# Designing a nanobody against a split barrel protein

The target is a general stress protein FMN-binding split barrel domain-containing protein from Agaricomycetes.

Target sequence: MSSTTNKSLDPYTEKAENNTHSPQEKIEGLHEIIKAAGSGMLVTRAADGHLHSRAMAPAGPHGASQVNLIFIANNSSHKFEEIQHDSHVNVSFYDVKTTNWASYAGTARITQDKDLIKKHWSSIISGYFGDLGDGIHKGNEHDPRVSIIEVIPEEIRYWVATSGAVGRTLQVAVGAATGKGAAPGELRTITKEEIQLTQGLLSKA

The binder is a nanobody, a single antibody domain that reaches its target mainly through three loops, CDR1 to CDR3. Its residues are numbered sequentially along the chain shown, not by an antibody scheme.

Starting binder sequence: QVQLVESGGGLVQAGGSLRLSCAASGFTIGSGSPYWYRQAPGKEREWVAAIYRALGRIEYADSVKGRFTISRDNAKNTVYLQMNSLKPEDTAVYYCYVETEGKYWGQGTQVTVSA

In silico complex, binder last:
Amino acid sequence: MSSTTNKSLDPYTEKAENNTHSPQEKIEGLHEIIKAAGSGMLVTRAADGHLHSRAMAPAGPHGASQVNLIFIANNSSHKFEEIQHDSHVNVSFYDVKTTNWASYAGTARITQDKDLIKKHWSSIISGYFGDLGDGIHKGNEHDPRVSIIEVIPEEIRYWVATSGAVGRTLQVAVGAATGKGAAPGELRTITKEEIQLTQGLLSKA
Amino acid sequence: QVQLVESGGGLVQAGGSLRLSCAASGFTIGSGSPYWYRQAPGKEREWVAAIYRALGRIEYADSVKGRFTISRDNAKNTVYLQMNSLKPEDTAVYYCYVETEGKYWGQGTQVTVSA
């Protein structure tokens, strides 16, 4: 879709591109997509160069301006080794009901910061760890297996449909019939600079 | 086919030392978190030590802290438990356990510490 040297969009994407929203408005729209999708696909790169992907339910963002994704996972998982080898990751979200989607391009870091775990912990997470039956590894927030994968975005792109699936089909059909391309949604970009601004590097909010 | 094989158990006098080994086949030991467990006769299985893979953090049960050392050698695909200053209450079958996406147990090796 994008290039580091020249951004050239196909005609359908160019028609849908909309950059009039404030960074905070774009973050709010992003949060709605993440919540509605419920799970994202985390893509990591293995040492042999292959990309591996798995579904993960984010435990964050929580804050109104937060863009970093928080995943809580068992640190024995293979994905941690891949992230330590190459921290570049992608996370994508797709909401089948609305056809909205989001794509995070960024880097991942691994932490066991107790305050971050506590902030993002929920009882549903305990159900996926399991209890090893030893009084220590109970699958609670204090279990030493609990680790955070924090995805720090460099760029986020997402699509917001203008209407439901039936309405989008009609809009596309009208566009085809009139010869004027349809805009069945908006493509929004949260740029690196906008991320830096909203995360307090310049604004000190 | 995944397999964990413990070795190095035996009979030792109190105050002595033993080194247990756990050789992995069918997967790479560095792809998971290795643990040692033990089970004394008539007692429930007890956690002893672990290496948590993501950050390499090592933890021990209070009963063995300062006396036992867990380590691994990824080149040999093996996990170790160095047991020093052994006591009769350390007598047990010692099990290697490795957690990846799966959960794999060894068959166990007997350690007997005589008074």
């Amino acid at each position: 879709m994008s290039s580091t040297t020249n951004k050239s969009l196909d005609p359908y994407t160019e028609k849908a591109e909309n950059n009039t929203h404030s960074p905070q408005e774009k973050i709010e729209g992003l949060h709605e997509i993440i919540k509605a999708a419920g799970s994202g696909m985390l893509v990591t790169r293995a040492a042999d160069g292959h990309l591996h992907s798995r579904a993960m339910a984010p435990a964050g963002p929580h804050g109104a301006s937060q863009v970093n994704l928080i995943f809580i996972a068992n640190n024995s998982s293979h994905k941690f080794e891949e992230i330590q080898h190459d921290s570049h990751v992608n996370v994508s979200f797709y909401d089948v009901k609305t056809t909205n989607w989001a794509s995070y391009a960024g880097t991942a870091r691994i932490t066991q910061d107790k305050d971050l775990i506590k902030k993002h912990w929920s009882s549903i997470i305990s159900g996926y760890f399991g209890d090893l039956g030893d009084g220590i590894h109970k699958g609670n927030e204090h279990d030493p297996r609990v680790s955070i994968i924090e995805v720090i975005p460099e760029e986020i792109r997402y699509w917001v449909a203008t209407s439901g699936a039936v309405g989008r089909t009609l809009q596309v059909a009208v566009g085809a019939a009139t010869g004027k391309g349809a805009a069945p949604g908006e493509l929004r970009t949260i740029t690196k600079e906008e991320i830096q601004l909203t995360q307090g590097l310049l604004s000190k909010a | 086919q995944v397999q964990l094989v413990e070795s190095g158990g035996g009979l030792v006098q109190a105050g002595g030392s033993l080194r247990l080994s756990c050789a992995a086949s069918g997967f790479t030991i560095g792809s998971g978190s290795p643990y040692w467990y033990r089970q004394a006769p008539g007692k429930e299985r007890e956690w002893v030590a672990a290496i948590y893979r993501a950050l390499g953090r090592i933890e021990y049960a209070d009963s063995v802290k300062g006396r036992f050392t867990i380590s691994r050698d990824n080149a040999k695909n093996t996990v170790y438990l160095q047991m020093n200053s052994l006591k009769p209450e350390d007598t047990a079958v010692y099990y290697c356990y490795v957690e990846t996406e799966g959960k794999y147990w060894g068959q166990g090796t007997q350690v007997t510490v005589s008074a």

Every structure and every outcome below comes from a structure prediction model; no assay has measured any of this binding.

In the starting model, the nanobody meets a largely polar surface. Binder CDR2 does much of the work. Its Y52 hydrogen-bonds to target H137 and lies against P144 and R145, while R53 forms a salt bridge with target E81. A54 and L55 sit near target N75, F80, I110 and Q112, and R57 hydrogen-bonds to Q112. In CDR3, binder E99 pairs with target R145 and hydrogen-bonds to N74, and Y97 rests on L132. Binder Y35 also covers L132 and H137, and the framework residues Y37 and W47 reach D134.

Each candidate below changes the current lead, which is replaced only when a candidate is predicted to bind better.

## R57E and E99I

True or false: with R57E and E99I, the binder is predicted to bind the target less well than the current lead. In the lead, binder R57 hydrogen-bonds to target Q112 and to the backbone of P144. Binder E99 hydrogen-bonds to N74, touches S76 and forms a salt bridge with R145.

True; predicted binding is far weaker, and the lead stays. The model finds no placement it trusts, so the new contacts can't be read. A likely factor is charge: isoleucine cannot pair with target R145. The two mutations came together, so neither can be blamed alone.

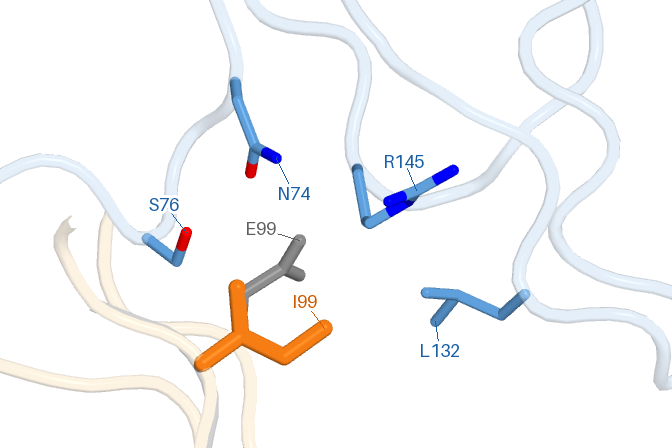
Close-up of E99I laid onto the earlier design's pose, with the old side chain in gray, the new one in orange and target residues N74, S76, L132 and R145 in blue. Only one of the repeated predictions is pictured each time, with dashes for its possible hydrogen bonds; a bond that most other predictions lack is treated as absent in the text.

## A54F and L55G

Characterise the predicted effect of A54F and L55G on binding to the target. Binder A54 lies against target N75 and F80, and its backbone hydrogen-bonds to N75 and Q84. Its neighbour L55 covers I110 and Q112.

Neutral: predicted binding is about the same, and the lead is kept. F54 now reaches N75, I110 and Q112, while G55 has only slight contact with Q84. The large aromatic ring probably makes up for the lost leucine by covering the same two residues.

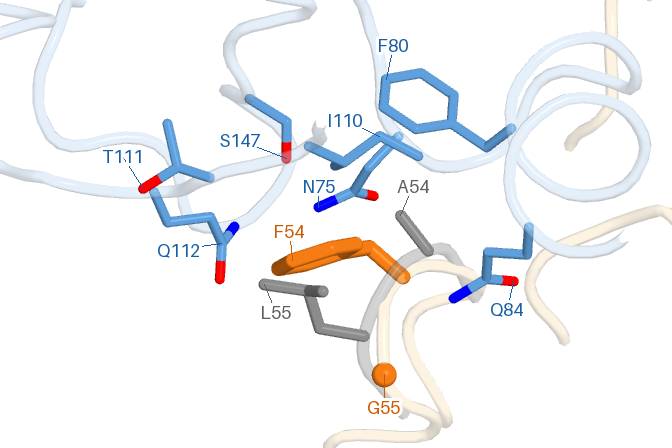
Close-up of A54F and L55G, with target residues N75, F80, Q84, I110, T111, Q112 and S147.

## I29S

Is it true that I29S would leave predicted binding to the target unaffected? Binder I29, in CDR1, makes no steady contact with the target.

No, binding is predicted to rise, and I29S is carried forward in the new lead. S29 only grazes target E81. Elsewhere, binder R53 gains a hydrogen bond to Q84 but leaves S76 and H78, while T100 now meets H78 and E101 meets S77. Serine may simply suit a polar setting better than a greasy isoleucine, though these contacts don't settle the matter.

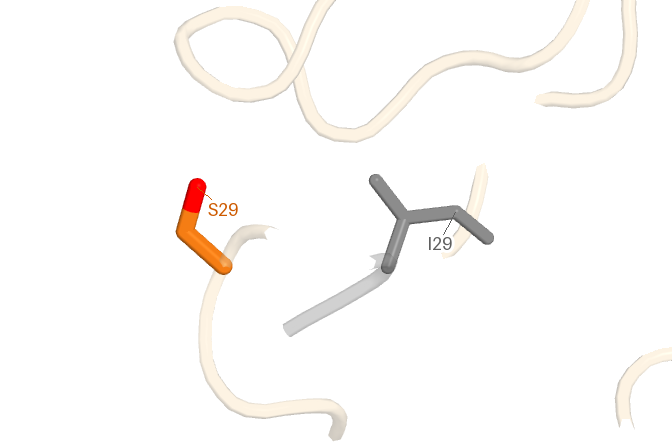
Close-up of I29S, with the old binder laid onto the new pose and no target residue close enough to be drawn.

## Y52L

Would Y52L disrupt predicted binding to the target? Binder Y52 hydrogen-bonds to target H137 and lies against H137, P144 and R145.

Yes, predicted binding is weaker, and the lead is unchanged. L52 keeps only the contact with P144. Leucine is greasy enough to sit on a proline, but it has no hydroxyl group or aromatic ring, which probably explains the loss at H137 and R145.

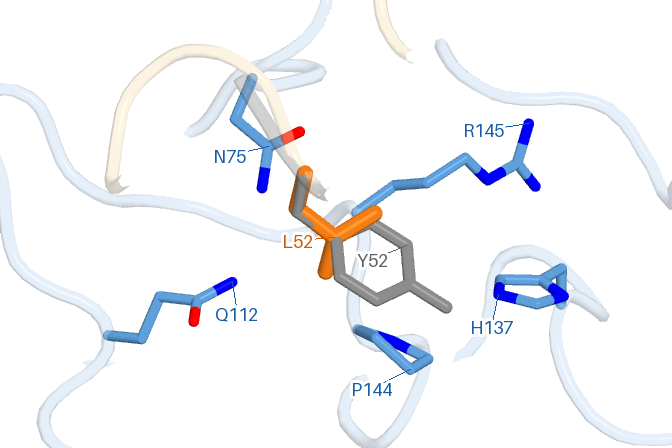
Close-up of Y52L, with target residues N75, Q112, H137, P144 and R145.

## R53G and A54H

True or false: with R53G and A54H, the binder is predicted to bind less well than the current lead. Binder R53 touches target E81 and hydrogen-bonds to Q84. A54 rests on N75 and F80, and its backbone hydrogen-bonds to Q84.

False; it is predicted to bind better, and both mutations join the lead. G53 merely brushes N75. H54 keeps the backbone hydrogen bond to Q84 and also lies against that residue, while binder T100 loses its contact with H78. The interface loses contacts overall, so they don't explain the gain, and the pair can't be separated.

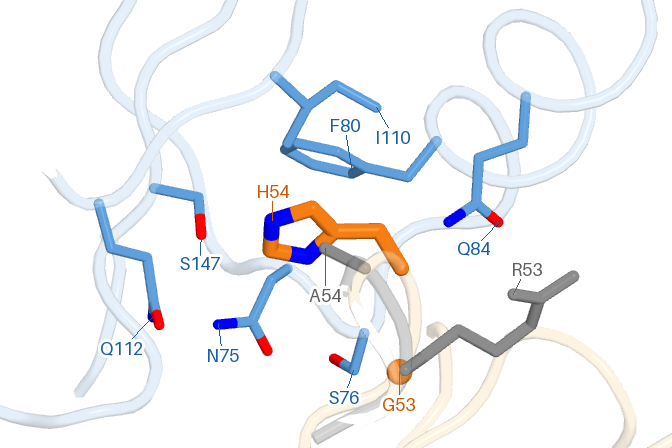
Close-up of A54H and R53G, with target residues N75, S76, F80, Q84, I110, Q112 and S147.

## G32S and Y52T

Characterise the predicted effect of G32S and Y52T on binding. Binder G32, in CDR1, has only a faint contact with target S76. Y52 still holds H137 by a hydrogen bond and covers P144 and R145.

Unfavourable: predicted binding falls sharply, and the lead stands. No reliable placement emerges, so there are no new contacts to compare. Threonine is much smaller than tyrosine and has no ring, a plausible cause, but G32S may contribute too.

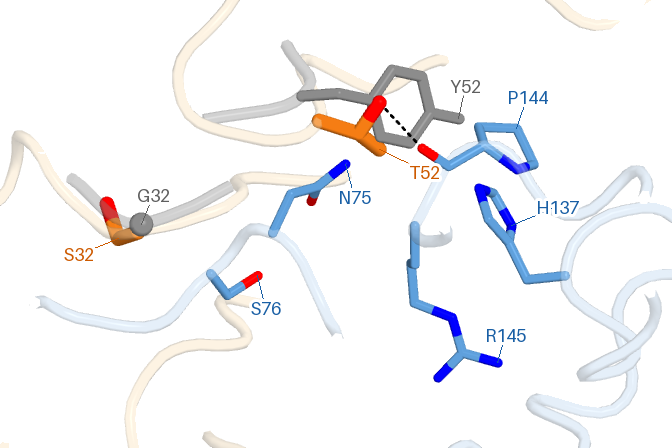
Close-up of Y52T and G32S, with target residues N75, S76, H137, P144 and R145.

## R57K and E99I

Is it true that R57K and E99I would leave predicted binding unaffected? Binder R57 hydrogen-bonds to target Q112. E99 holds N74 by a hydrogen bond and R145 by a salt bridge, and also touches S76.

No, binding is predicted to drop steeply, and the lead remains. Again the model gives no dependable pose. Lysine keeps the positive charge at position 57, whereas isoleucine removes the negative one facing R145. That makes E99I the likelier culprit, without proving it.

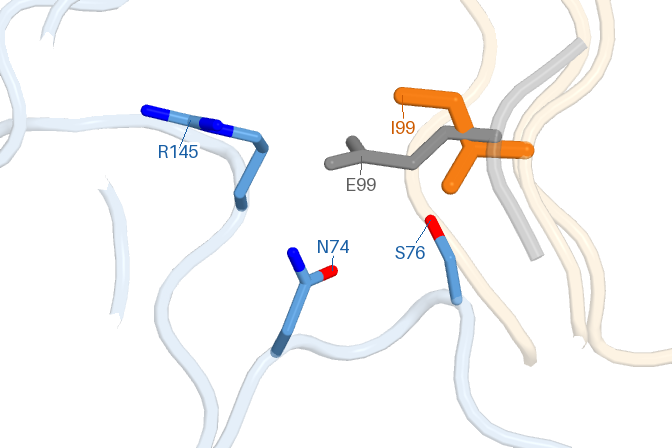
Close-up of E99I, with target residues N74, S76 and R145.

## Y52S

Would Y52S disrupt predicted binding to the target? This mutation stands alone, and binder Y52 has the same partners as before: target H137, P144 and R145.

Yes, predicted binding is badly disrupted, and the lead is retained. The binder can't be placed with confidence. Serine keeps a hydroxyl group but loses the ring, so a hydroxyl by itself is probably not enough here.

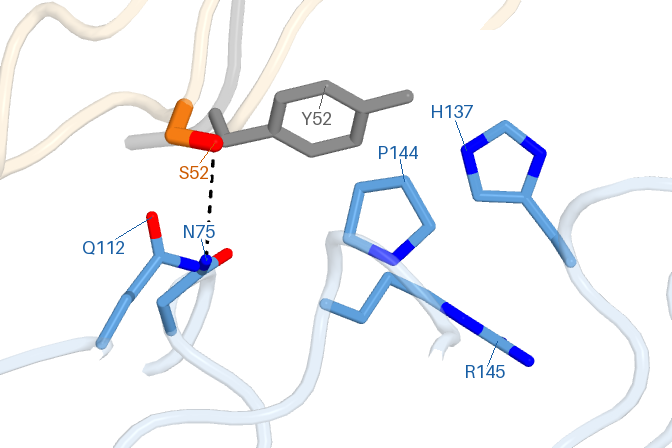
Close-up of Y52S, with target residues N75, Q112, H137, P144 and R145.

## G53L and L55R

True or false: with G53L and L55R, the binder is predicted to bind less well than the current lead. Binder G53 just grazes target N75, and L55 covers I110 and Q112.

True; it is predicted to bind less well, and the lead holds. L53 now meets S76 and E81, while R55 offers only a backbone hydrogen bond to Q84. H54 reaches Q112, T100 loses a backbone hydrogen bond to S76, and binder K103 touches L132 but comes close to R145. Two positive charges near each other, together with the lost leucine contacts, may account for the drop.

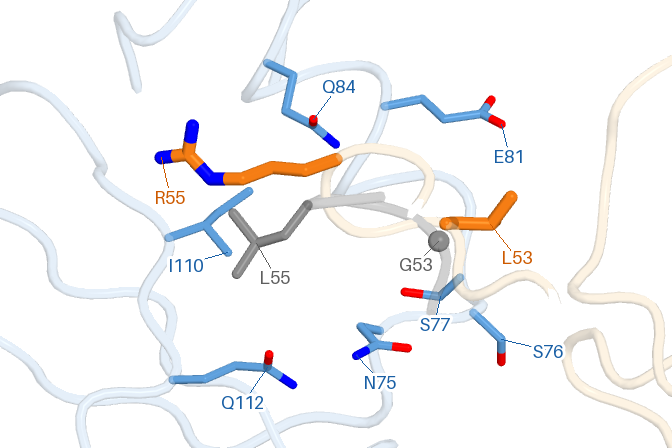
Close-up of G53L and L55R, with target residues N75, S76, S77, E81, Q84, I110 and Q112.

## Y52M and G53D

Characterise the predicted effect of Y52M and G53D on binding. Binder Y52 keeps its hydrogen bond to target H137 and its cover over P144 and R145, and G53 has slight contact with N75.

Unfavourable: predicted binding is far weaker, and the lead is unchanged. No trustworthy pose results. Methionine is sizeable but not aromatic, and aspartate would bring a negative charge towards a region that includes E81. Either could contribute.

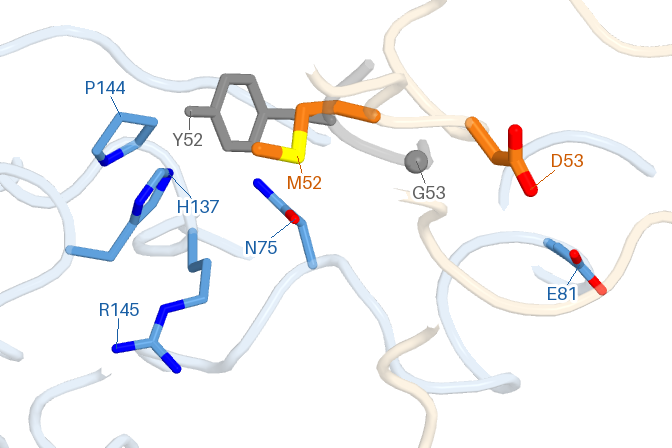
Close-up of Y52M and G53D, with target residues N75, E81, H137, P144 and R145.

## G53S and E101Y

Is it true that G53S and E101Y would leave predicted binding unaffected? Binder G53 lightly touches target N75. E101, in CDR3, hydrogen-bonds to S77 and to the backbone of H78, and lies against H78.

No, binding is predicted to drop severely, and the lead stays. S53 makes faint contact with N75, S76 and E81, but Y101 keeps only a trace of contact with S77. T100 loses its backbone hydrogen bond to S76, and K103 again nears the like-charged R145. The lost E101 hydrogen bonds are a likely cause, though G53S is not cleared.

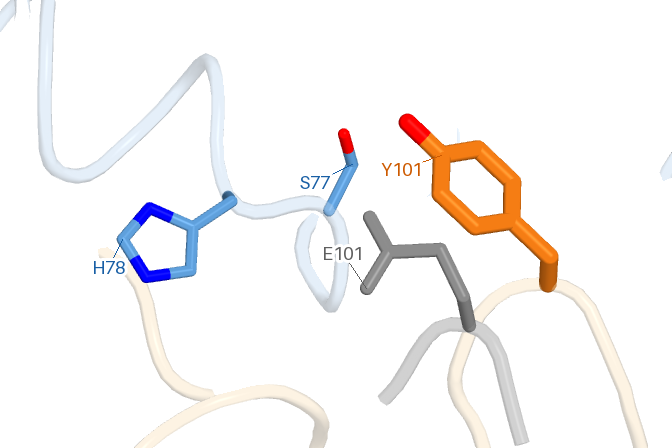
Close-up of E101Y, with target residues S77 and H78.

## H54A and E59D

Would H54A and E59D disrupt predicted binding to the target? Binder H54 lies against target Q84 and hydrogen-bonds to it through its backbone. E59 has no steady contact.

No, they enhance it: predicted binding improves, and both mutations enter the lead. A54 now rests on E81, and D59 just reaches P144. Nearby, L55 adds contact with N75, and R57 adds contact with P144. The smaller alanine may let the loop settle closer, but the shared credit can't be divided.

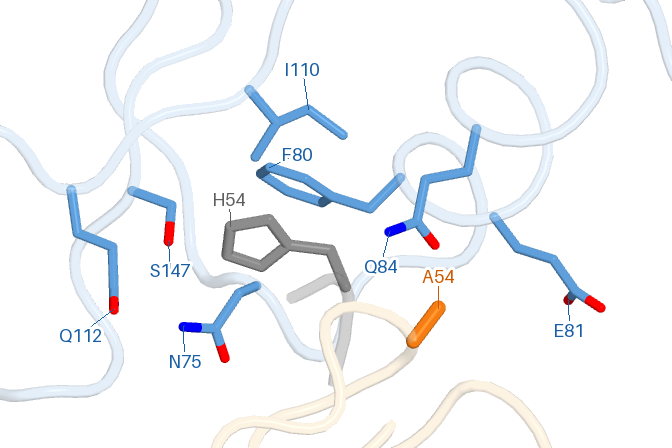
Close-up of H54A, with target residues N75, F80, E81, Q84, I110, Q112 and S147.

## Y35E and Y97L

True or false: with Y35E and Y97L, the binder is predicted to bind less well than the current lead. Binder Y35 covers target L132 and H137, and Y97 also lies on L132.

True; predicted binding is far weaker, and the lead is kept. The model commits to no pose. A charged glutamate is a poor match for greasy L132, which probably matters, but the effect of Y97L is not isolated.

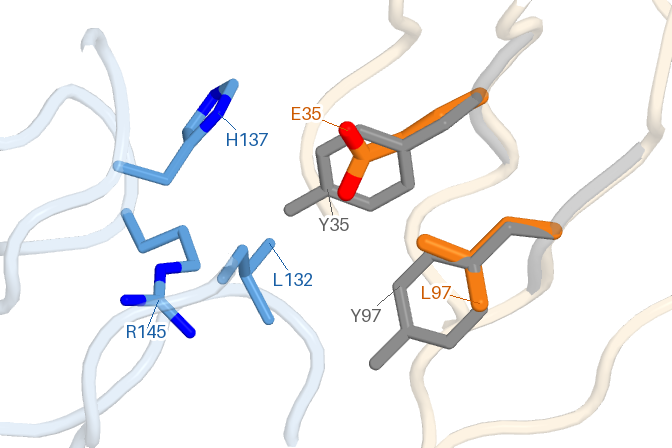
Close-up of Y35E and Y97L laid onto the earlier design's pose, with target residues L132, H137 and R145.

## G53R and A54F

Characterise the predicted effect of G53R and A54F on binding. Binder G53 slightly touches target N75 and S76, and A54 rests on E81.

Unfavourable: predicted binding is weaker, and the lead remains. Yet R53 forms a salt bridge with E81, and F54 spreads over N75, F80, I110 and Q112. The contacts grow while the prediction worsens, so they don't explain the result.

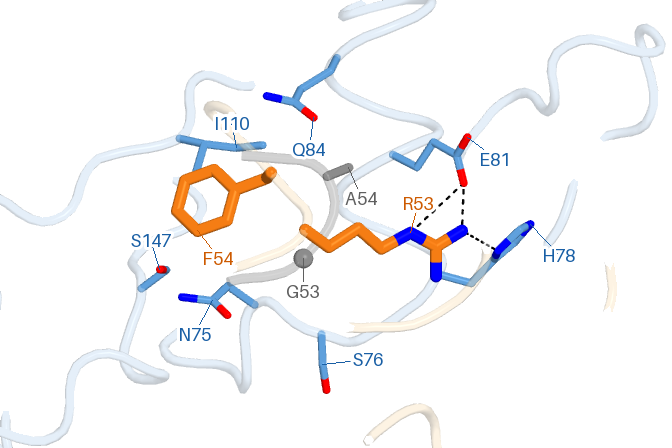
Close-up of A54F and G53R, with target residues N75, S76, H78, E81, Q84, I110 and S147.

## Y52L on the newer lead

Is it true that Y52L would leave predicted binding unaffected now that the lead also carries R53G and E59D? Binder Y52 still hydrogen-bonds to target H137 and covers P144 and R145.

No, binding is predicted to drop, this time by a large margin, and the lead stands. As before, L52 touches only P144. The likely reason is also the same: leucine can't replace tyrosine's polar and aromatic character.

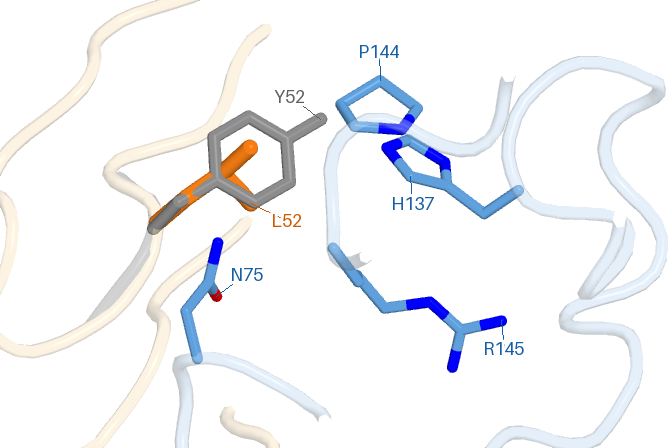
Close-up of Y52L, with target residues N75, H137, P144 and R145.

## The best design

The overall best is the lead set by H54A and E59D. It differs from the start by I29S, R53G and E59D, with position 54 back to its original alanine, and it is predicted to bind far better than the start.

Final binder sequence: QVQLVESGGGLVQAGGSLRLSCAASGFTSGSGSPYWYRQAPGKEREWVAAIYGALGRIDYADSVKGRFTISRDNAKNTVYLQMNSLKPEDTAVYYCYVETEGKYWGQGTQVTVSA

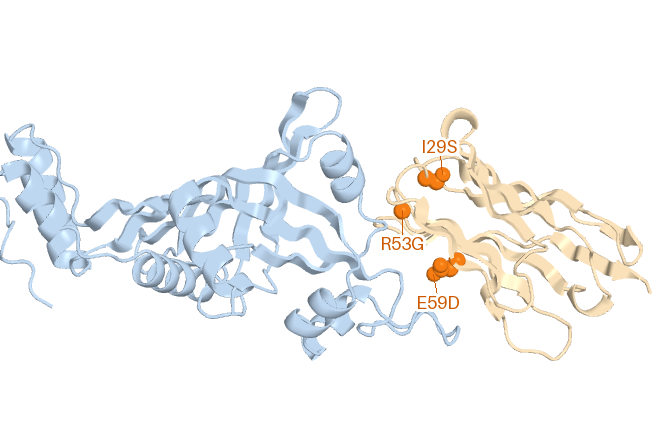
The whole final complex, with the target in pale blue, the binder in pale orange and the side chains that differ from the start as orange spheres.

## What this target wants from a binder

The predictions favor tyrosine at binder position 52 above all, facing target H137, P144 and R145. Leucine and serine each fail there as single mutations, and threonine and methionine fail in pairs. What seems to be needed is an aromatic ring and a hydroxyl group together.

They also favor a negative charge at position 99, opposite target R145, and glutamate at 101, near S77 and H78. The evidence is softer here, since both were changed only alongside other residues. The same caution applies to tyrosines 35 and 97 over L132, and to arginine 57 beside Q112.

In CDR2, the predictions favor a small residue at 53. Glycine came in with a gain, and leucine, aspartate, serine and arginine all did worse, though always with a partner mutation. Alanine at 54 does well in the final design, while phenylalanine there was neutral in one pairing and unfavourable in another. Leucine at 55 suits I110 and Q112, although glycine was tolerated when phenylalanine stood beside it. Serine at 29 is a gain in its own right; aspartate at 59 is favored only in company.

What to avoid, on these predictions, is removing the charge that faces R145, trimming tyrosine 52, or judging a mutation by its number of contacts. Restoring arginine 53's salt bridge, with phenylalanine beside it, added contacts and still lowered predicted binding.